# A nanobody against a helical cytoplasmic protein from Pseudomonadota

## The site and the starting binder

The most distinctive residue of this site is a lone lysine, the only basic side chain in a patch made mostly of leucine, isoleucine, proline and alanine. The target is a cytoplasmic protein from Pseudomonadota, and the sequence may cover only one of its domains. The binder is a nanobody of 119 residues. All structures and outcomes below were computed by a structure prediction model; no assay measured any binding.

Target sequence: MNPDILEKLVTMKMPFGKHAGRALADLPGNYLAWFAREGFPKSELGQLLELMHTLDHNGLRGLLAPIQKAHGMTSRLREND

Starting binder sequence: QVQLVESGGGLVQAGGSLRLSCAASGSISNILMMGWYRQAPGKQRELVATIISGGILIYADSVKGRFTISRDNAKNTVYLQMNSLKPEDTAVYYCRHLLYRGGILYDYWGQGTQVTVSS

Structure prediction before any mutation:
Amino acid sequence: MNPDILEKLVTMKMPFGKHAGRALADLPGNYLAWFAREGFPKSELGQLLELMHTLDHNGLRGLLAPIQKAHGMTSRLREND
Amino acid sequence: QVQLVESGGGLVQAGGSLRLSCAASGSISNILMMGWYRQAPGKQRELVATIISGGILIYADSVKGRFTISRDNAKNTVYLQMNSLKPEDTAVYYCRHLLYRGGILYDYWGQGTQVTVSS
Repeated sequence: MNPDILEKLVTMKMPFGKHAGRALADLPGNYLAWFAREGFPKSELGQLLELMHTLDHNGLRGLLAPIQKAHGMTSRLREND
Repeated sequence: QVQLVESGGGLVQAGGSLRLSCAASGSISNILMMGWYRQAPGKQRELVATIISGGILIYADSVKGRFTISRDNAKNTVYLQMNSLKPEDTAVYYCRHLLYRGGILYDYWGQGTQVTVSS
């Protein structure tokens, strides 16, 4: 079992498609909804996309902001890169 | 079905300490997060401290070094130890548990407990 799937939403990048390279937590809601209609991949990525869609659909995307801030070493590194 | 029962709030002088408890009843498997939020008059509810899946602890900047979140898995209880309290910590404190099972989120909140810090 993956012990921290919320952190993975913040750190994992979309590996393909229109939004490749964006953190899963930053994917637009309509993009996630497209996967919900067409089917999520049967993989860890698919499970994370489904969770992200579920959070977004329930108005809980804001839950991730403190996690994004707490993961700030990555954010600070991006700003310095 | 999950119920969250909070205790430990009250009136305390600045510099004092309080310990909040949140006991969960019912099935609490598949926890994504558990933690404490607060809402002061005229302000939006904000995260204070949370334990997310995997045991990672996250604190608001305003409480780091003063507040400590912990859990007792045997008692299904989450604690918030609040030290060096300030008047700006005055708020209603809410316990929250978020569960994710079968593709469905279950978002539970306690009733809230008042913490008042006098100067």

The lysine is target K69. Around it lie the target's helical residues L6, L51, T54, L63, P66 and I67, with the loop residues M1, N2 and P3 at one edge. In the starting model, binder D61 formed a salt bridge with K69. Binder L32, in the first loop (CDR1), lay against target L6. From the second loop (CDR2), I52 and I58 reached I67, I56 touched E7, and S53 hydrogen-bonded to D4. From the third loop (CDR3), Y100 covered L51 and T54, while L105 sat among T54, L55 and N58.

## The first loop at L6, and the start of the third

The first design carried the mutation L to Q at position 32, in CDR1. Its effect on binding, relative to the parent, was predicted to be a plain reduction. L32 had rested on target L6, whereas Q32 could not be placed with confidence. A likely reason is that a polar amide is a poor partner for a leucine. The parent was kept.

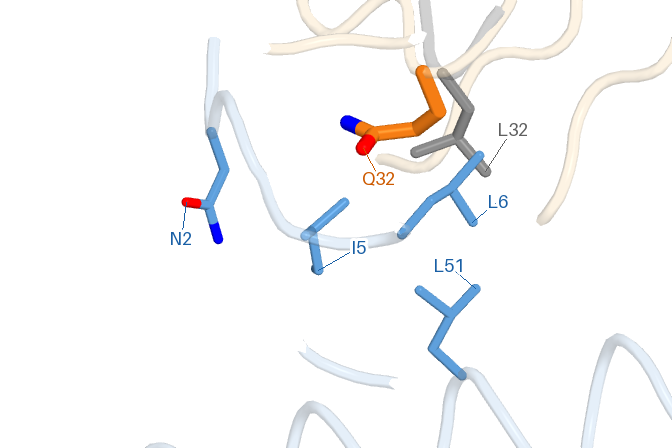
Close-up of L to Q at position 32, with the old side chain in gray, the new one in orange and target residues N2, I5, L6 and L51 in blue. Dashes in these pictures mark polar contacts in a single prediction; only those that persist from model to model count as bonds in the text.

The next mutation was L to G at the same position 32. It was predicted to render the binder far less potent than the parent. Glycine has no side chain to offer L6, and no reliable placement was obtained for the variant. The loss of hydrophobic surface probably accounts for much of the result. The parent again stood.

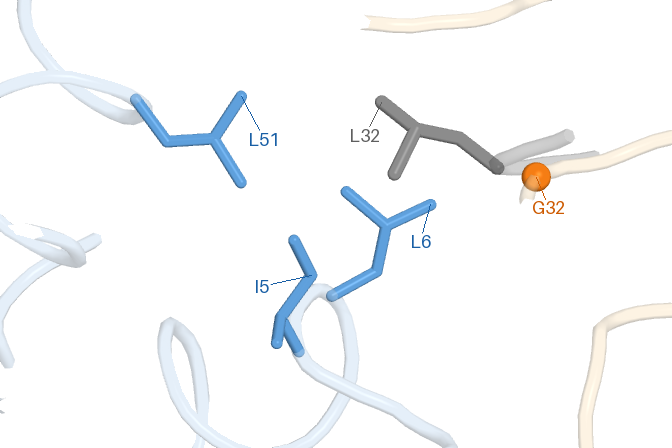
Close-up of L to G at position 32, the variant laid onto the earlier design's pose, with target residues I5, L6 and L51.

The third design had L to I at position 98, at the start of CDR3. Predicted affinity for the target was maintained, at about the parent's level. L98 had made only slight contact with target L60 and L63, and I98 settled against L63. The two side chains are equally greasy and alike in size, which may be why the exchange mattered so little. It was not carried forward.

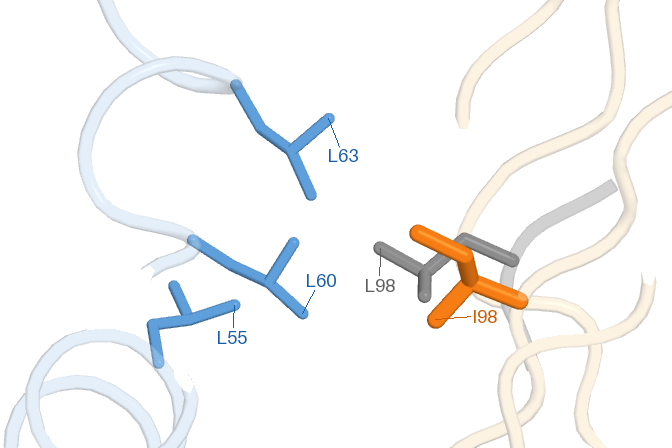
Close-up of L to I at position 98, with target residues L55, L60 and L63.

## The second loop at P66, and the tyrosine of the third

The next design changed I to F at position 56, in CDR2. With this mutation the binder was expected to bind the target more avidly than the parent. I56 had touched only E7, while F56 reached E7, P66, I67 and A70. Nearby, I52 gained L63 and S53 gained L6, although I52 lost D4 and I58 lost I67. The larger aromatic side chain probably covered more of the target's hydrophobic surface. F56 was carried forward into a new parent.

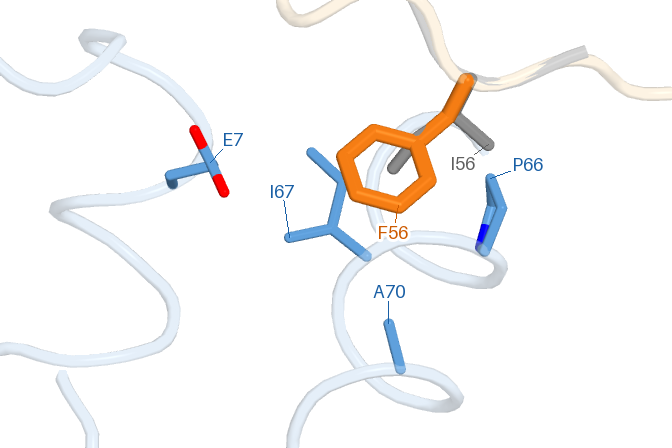
Close-up of I to F at position 56, the old binder laid onto the new pose, with target residues E7, P66, I67 and A70.

Y to T at position 100, in the middle of CDR3, was modelled next, and it appeared to impair binding severely. Y100 had lain against target L51 and T54; the small T100 made only marginal contact with I5 and L51. Binder F56 also lost E7, and L105 lost N58. Threonine is probably too small to fill the space the tyrosine had occupied. The parent was retained.

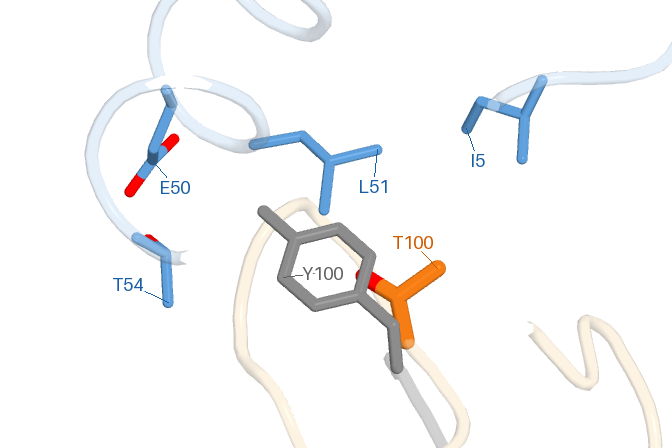
Close-up of Y to T at position 100, with target residues I5, E50, L51 and T54.

The binder bearing Y to K at position 100 was predicted to engage the target far less tightly than the parent did. Target E50 and Q47 lie near this position, so a positive charge might have seemed at home there. Yet K100 had no confident placement, and the contacts with L51 and T54 were gone. A charged, flexible chain was apparently no substitute for an aromatic ring against L51. The mutation was dropped.

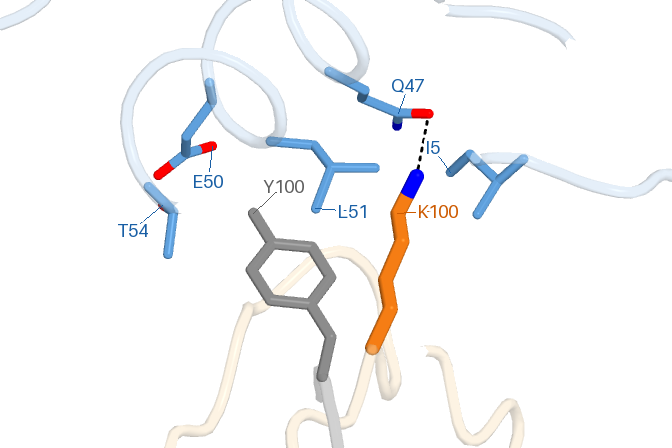
Close-up of Y to K at position 100, with target residues I5, Q47, E50, L51 and T54.

A third mutation at this position was Y to L. What it did to binding, relative to the parent, was again predicted to be a large reduction. L100 kept the contact with target L51 but lost T54, and L105 lost N58. Since leucine is hydrophobic, greasiness alone seems not to have been enough here; the tyrosine's ring, its hydroxyl or both may matter. Y100 stayed in the parent.

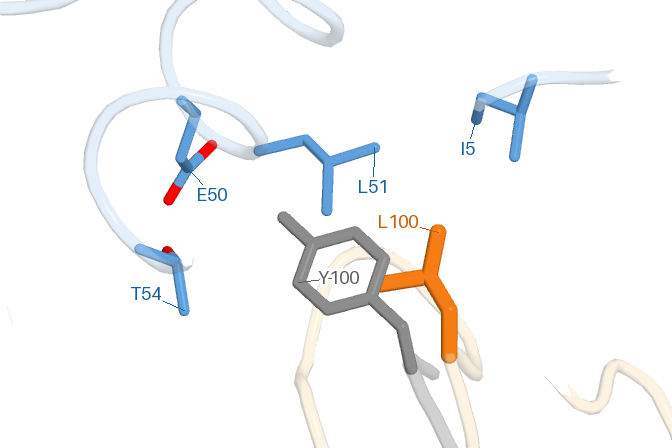
Close-up of Y to L at position 100, with target residues I5, E50, L51 and T54.

## The second loop from its tip to its flanks

The following design had G to K at position 54, at the tip of CDR2. It was predicted to be less potent than the parent by a plain margin. The backbone of G54 had hydrogen-bonded to target D4; K54 instead lay along N2 and P3, and the whole binder moved somewhat. I58 regained I67 and D61 regained its salt bridge with K69, but I52 lost L63, S53 lost L6 and F56 lost P66. The lost hydrophobic contacts probably outweighed the gains. G54 was kept.

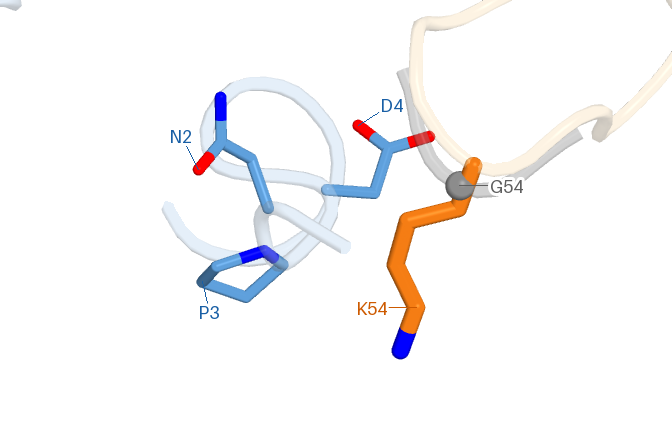
Close-up of G to K at position 54, the old binder laid onto the new pose, with target residues N2, P3 and D4.

Two mutations were then made together in CDR2: I to L at position 52 and S to I at position 53. Predicted affinity for the target improved. L52 kept L63 and I67 but lost P66. S53 had hydrogen-bonded to D4 and touched L6, whereas I53 reached M1, P3, I5 and L6. Binder N30 and L32 both gained M1, and the backbones of G54 and target P3 became hydrogen-bonded, while F56 lost P66. A greasy side chain at 53 plausibly suits this hydrophobic edge, but the two mutations were never separated, so neither can be credited alone. Both were carried forward.

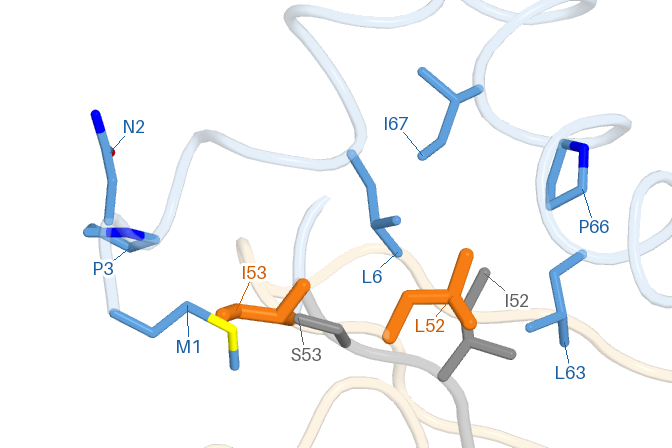
Close-up of S to I at position 53 and I to L at position 52, with target residues M1, N2, P3, L6, L63, P66 and I67.

L to D at position 57, also in CDR2, came next. With it, the binder was expected to bind the target just as before. Neither L57 nor D57 held a lasting contact with the target, so even a change from greasy to charged had little to act upon. The parent was unchanged.

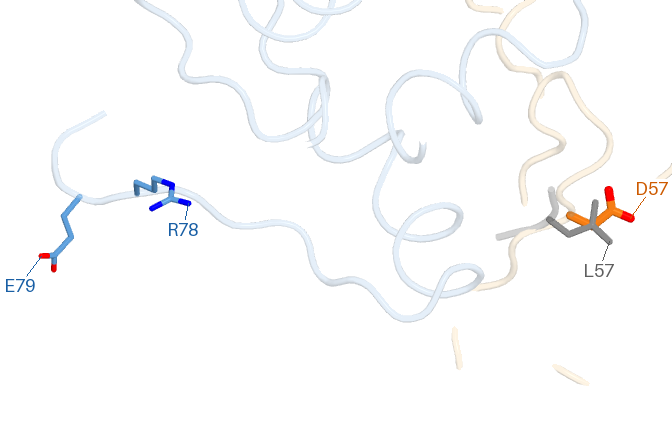
Close-up of L to D at position 57, with target residues R78 and E79.

The next design carried I to F at position 51, near the start of CDR2. In the model it appeared to leave binding essentially unaffected. Neither side chain made lasting contact with the target, and the one recorded difference was that binder F56 lost E7. That loss evidently cost little in the prediction. The mutation was not adopted.

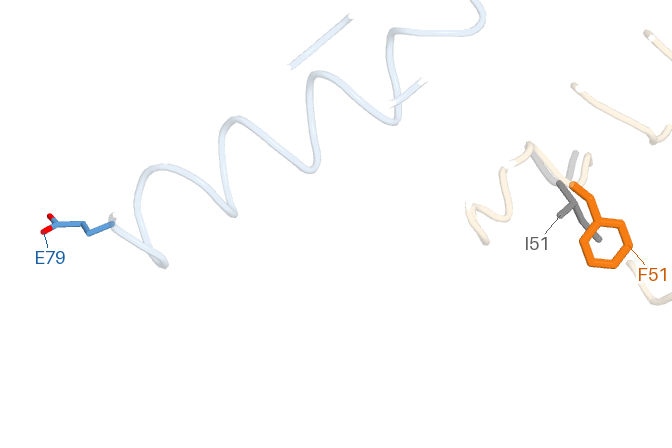
Close-up of I to F at position 51, with target residue E79.

## The end of the third loop and its surroundings

The binder bearing L to T at position 105, late in CDR3, was predicted to engage the target far less tightly than the parent did. L105 had rested on target T54, L55 and N58, and T105 could not be placed with confidence. Threonine is smaller and more polar, and probably fills this spot poorly. L105 was retained.

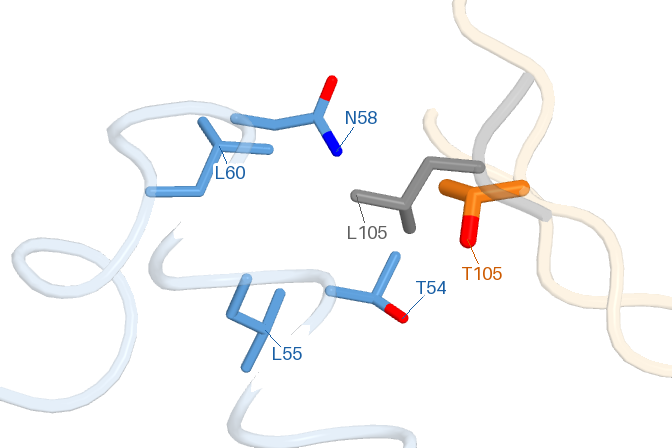
Close-up of L to T at position 105, the variant laid onto the earlier design's pose, with target residues T54, L55, N58 and L60.

I to M at position 58, at the end of CDR2, followed. Its effect on binding, relative to the parent, was predicted to be an improvement. Both I58 and M58 touched target P66, so the residue's own contact did not change. Nearby, L52 regained P66 and L98 gained L63. The longer, more flexible methionine may have let its neighbours settle better, though the contacts explain this only in part. M58 joined the parent.

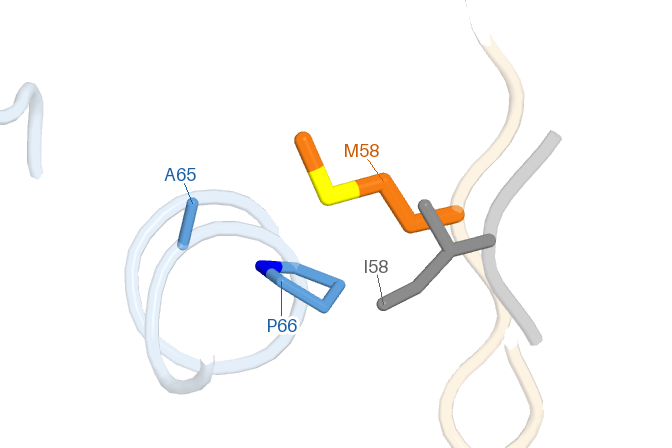
Close-up of I to M at position 58, with target residues A65 and P66.

Position 32 in CDR1 was then changed from L to W. This was predicted to render the binder far less potent than the parent. By now L32 touched both M1 and L6 of the target, while W32 had no dependable placement. Tryptophan is hydrophobic, so its bulk is the more likely difficulty. L32 remained.

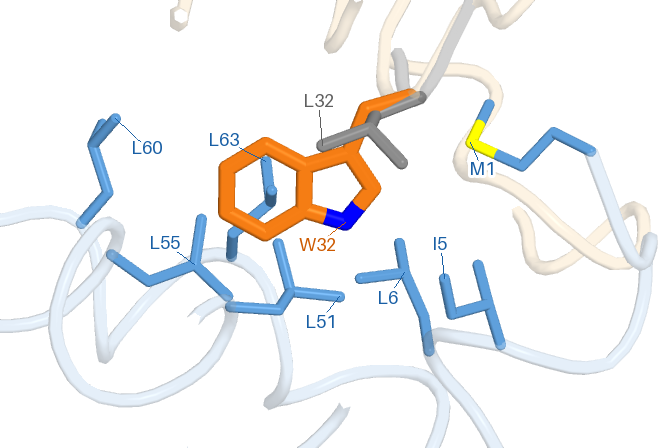
Close-up of L to W at position 32, the variant laid onto the earlier design's pose, with target residues M1, I5, L6, L51, L55, L60 and L63.

The next design had G to D at position 103, in CDR3. Predicted affinity for the target worsened greatly. G103 had only grazed target E50 and T54; D103 lay against G62 instead, in a model where the binder sat differently on the target. A new negative charge close to E50 would be unfavourable, which may be why the original arrangement was abandoned. G103 was kept.

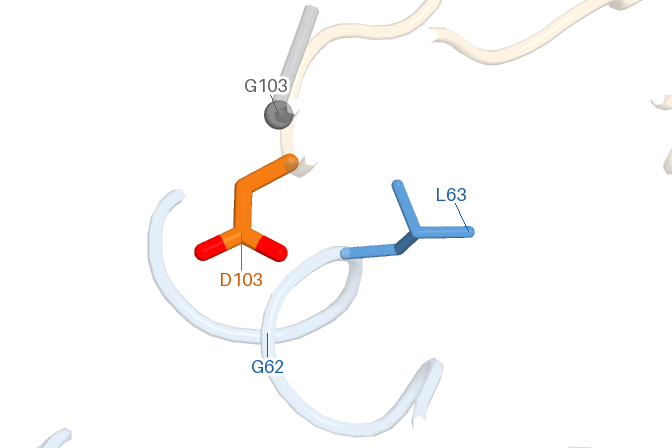
Close-up of G to D at position 103, the old binder laid onto the new pose, with target residues G62 and L63.

## The first loop again, and the tip of the second

L to M at position 32 was tried next. With it, the binder was expected to bind about as well as the parent. L32 had touched M1 and L6; M32 kept L6, exchanged M1 for L55, and left L52 without P66. Methionine is close to leucine in size and greasiness, which fits the small effect. The parent kept its leucine.

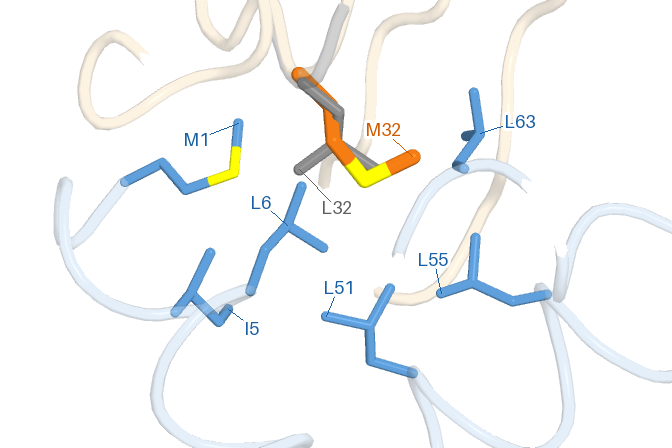
Close-up of L to M at position 32, with target residues M1, I5, L6, L51, L55 and L63.

The same position was also changed from L to D. In the model this appeared to impair binding severely. The contacts with target M1 and L6 were replaced by no confident placement at all. A negative charge is costly to bury against such hydrophobic residues, and this probably explains the loss. The mutation was rejected.

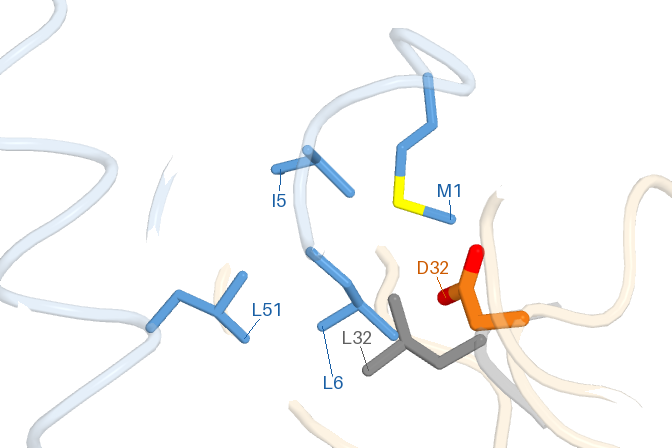
Close-up of L to D at position 32, the variant laid onto the earlier design's pose, with target residues M1, I5, L6 and L51.

Next door, I to Y was introduced at position 31. This binder was predicted to engage the target about as tightly as the parent did. I31 and Y31 each made only glancing contact with target M1, so the added ring seems to have found nothing further to cover. I31 was left in place.

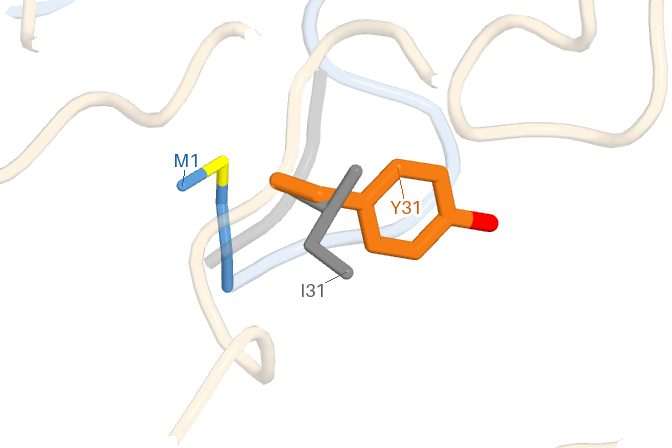
Close-up of I to Y at position 31, with target residue M1.

The last design combined two CDR2 mutations, I to A at position 53 and F to I at position 56. Their joint effect, relative to the parent, was predicted to be a plain reduction. I53 had covered M1, P3, I5 and L6, but A53 kept only L6. F56 had spanned E7, P66, I67 and A70, but I56 kept only I67. L52 also lost L6 and P66. Both new side chains are smaller, and the reduced hydrophobic cover probably weakened the interface, though the share of each is unknown. Neither was adopted.

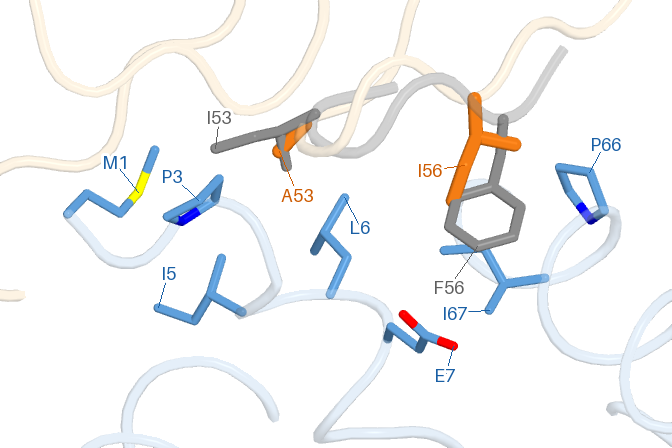
Close-up of I to A at position 53 and F to I at position 56, with target residues M1, P3, I5, L6, E7, P66 and I67.

The best design was therefore the starting binder with four CDR2 mutations: I52L, S53I, I56F and I58M. It was predicted to bind far better than the start, through a confidently modelled interface.

Final binder sequence: QVQLVESGGGLVQAGGSLRLSCAASGSISNILMMGWYRQAPGKQRELVATILIGGFLMYADSVKGRFTISRDNAKNTVYLQMNSLKPEDTAVYYCRHLLYRGGILYDYWGQGTQVTVSS

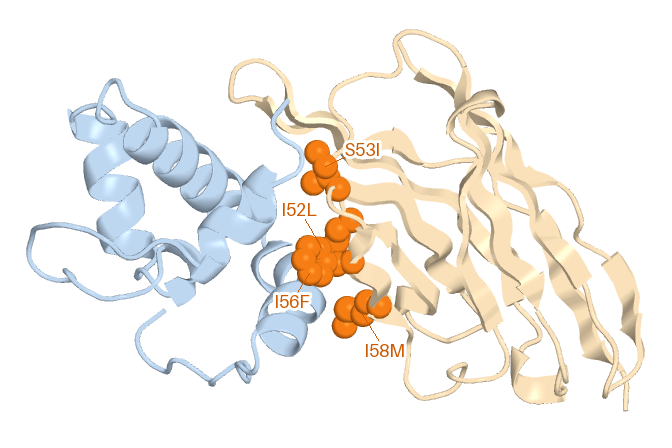
The whole final complex, with the target in pale blue, the binder in pale orange, and the side chains that differ from the start as orange spheres.

## What this target wants from a binder

The predictions favored a broad hydrophobic cover over the target's helices, held in place by a few exacting positions. In CDR1, position 32 called for a medium-sized greasy side chain against L6. Leucine and methionine served about equally, while glutamine, glycine, aspartate and tryptophan all lost ground.

In CDR2, phenylalanine at 56 was favored over isoleucine, since it spanned E7, P66, I67 and A70. Methionine at 58 was favored over isoleucine beside P66. Leucine at 52 and isoleucine at 53 were favored as a pair, covering the target from M1 to I67, but their separate worth is unresolved. Glycine at 54 was preferred to lysine.

In CDR3, tyrosine at 100 was the most exacting choice: threonine, lysine and leucine all fared far worse against L51 and T54. No other aromatic residue was tried there. Leucine at 105 was strongly preferred to threonine, and position 98 accepted leucine or isoleucine.

The predictions advised against polar or charged side chains at 32, shrinking the tyrosine at 100, and adding an acid at 103 near E50. Positions 31, 51 and 57 tolerated the single change tried at each, and offered little leverage. One question stayed open at the lone lysine: the final model no longer showed the salt bridge from D61 to K69, and binder K64 lay close to K69 with the same charge. No mutation at 61 or 64 was tested.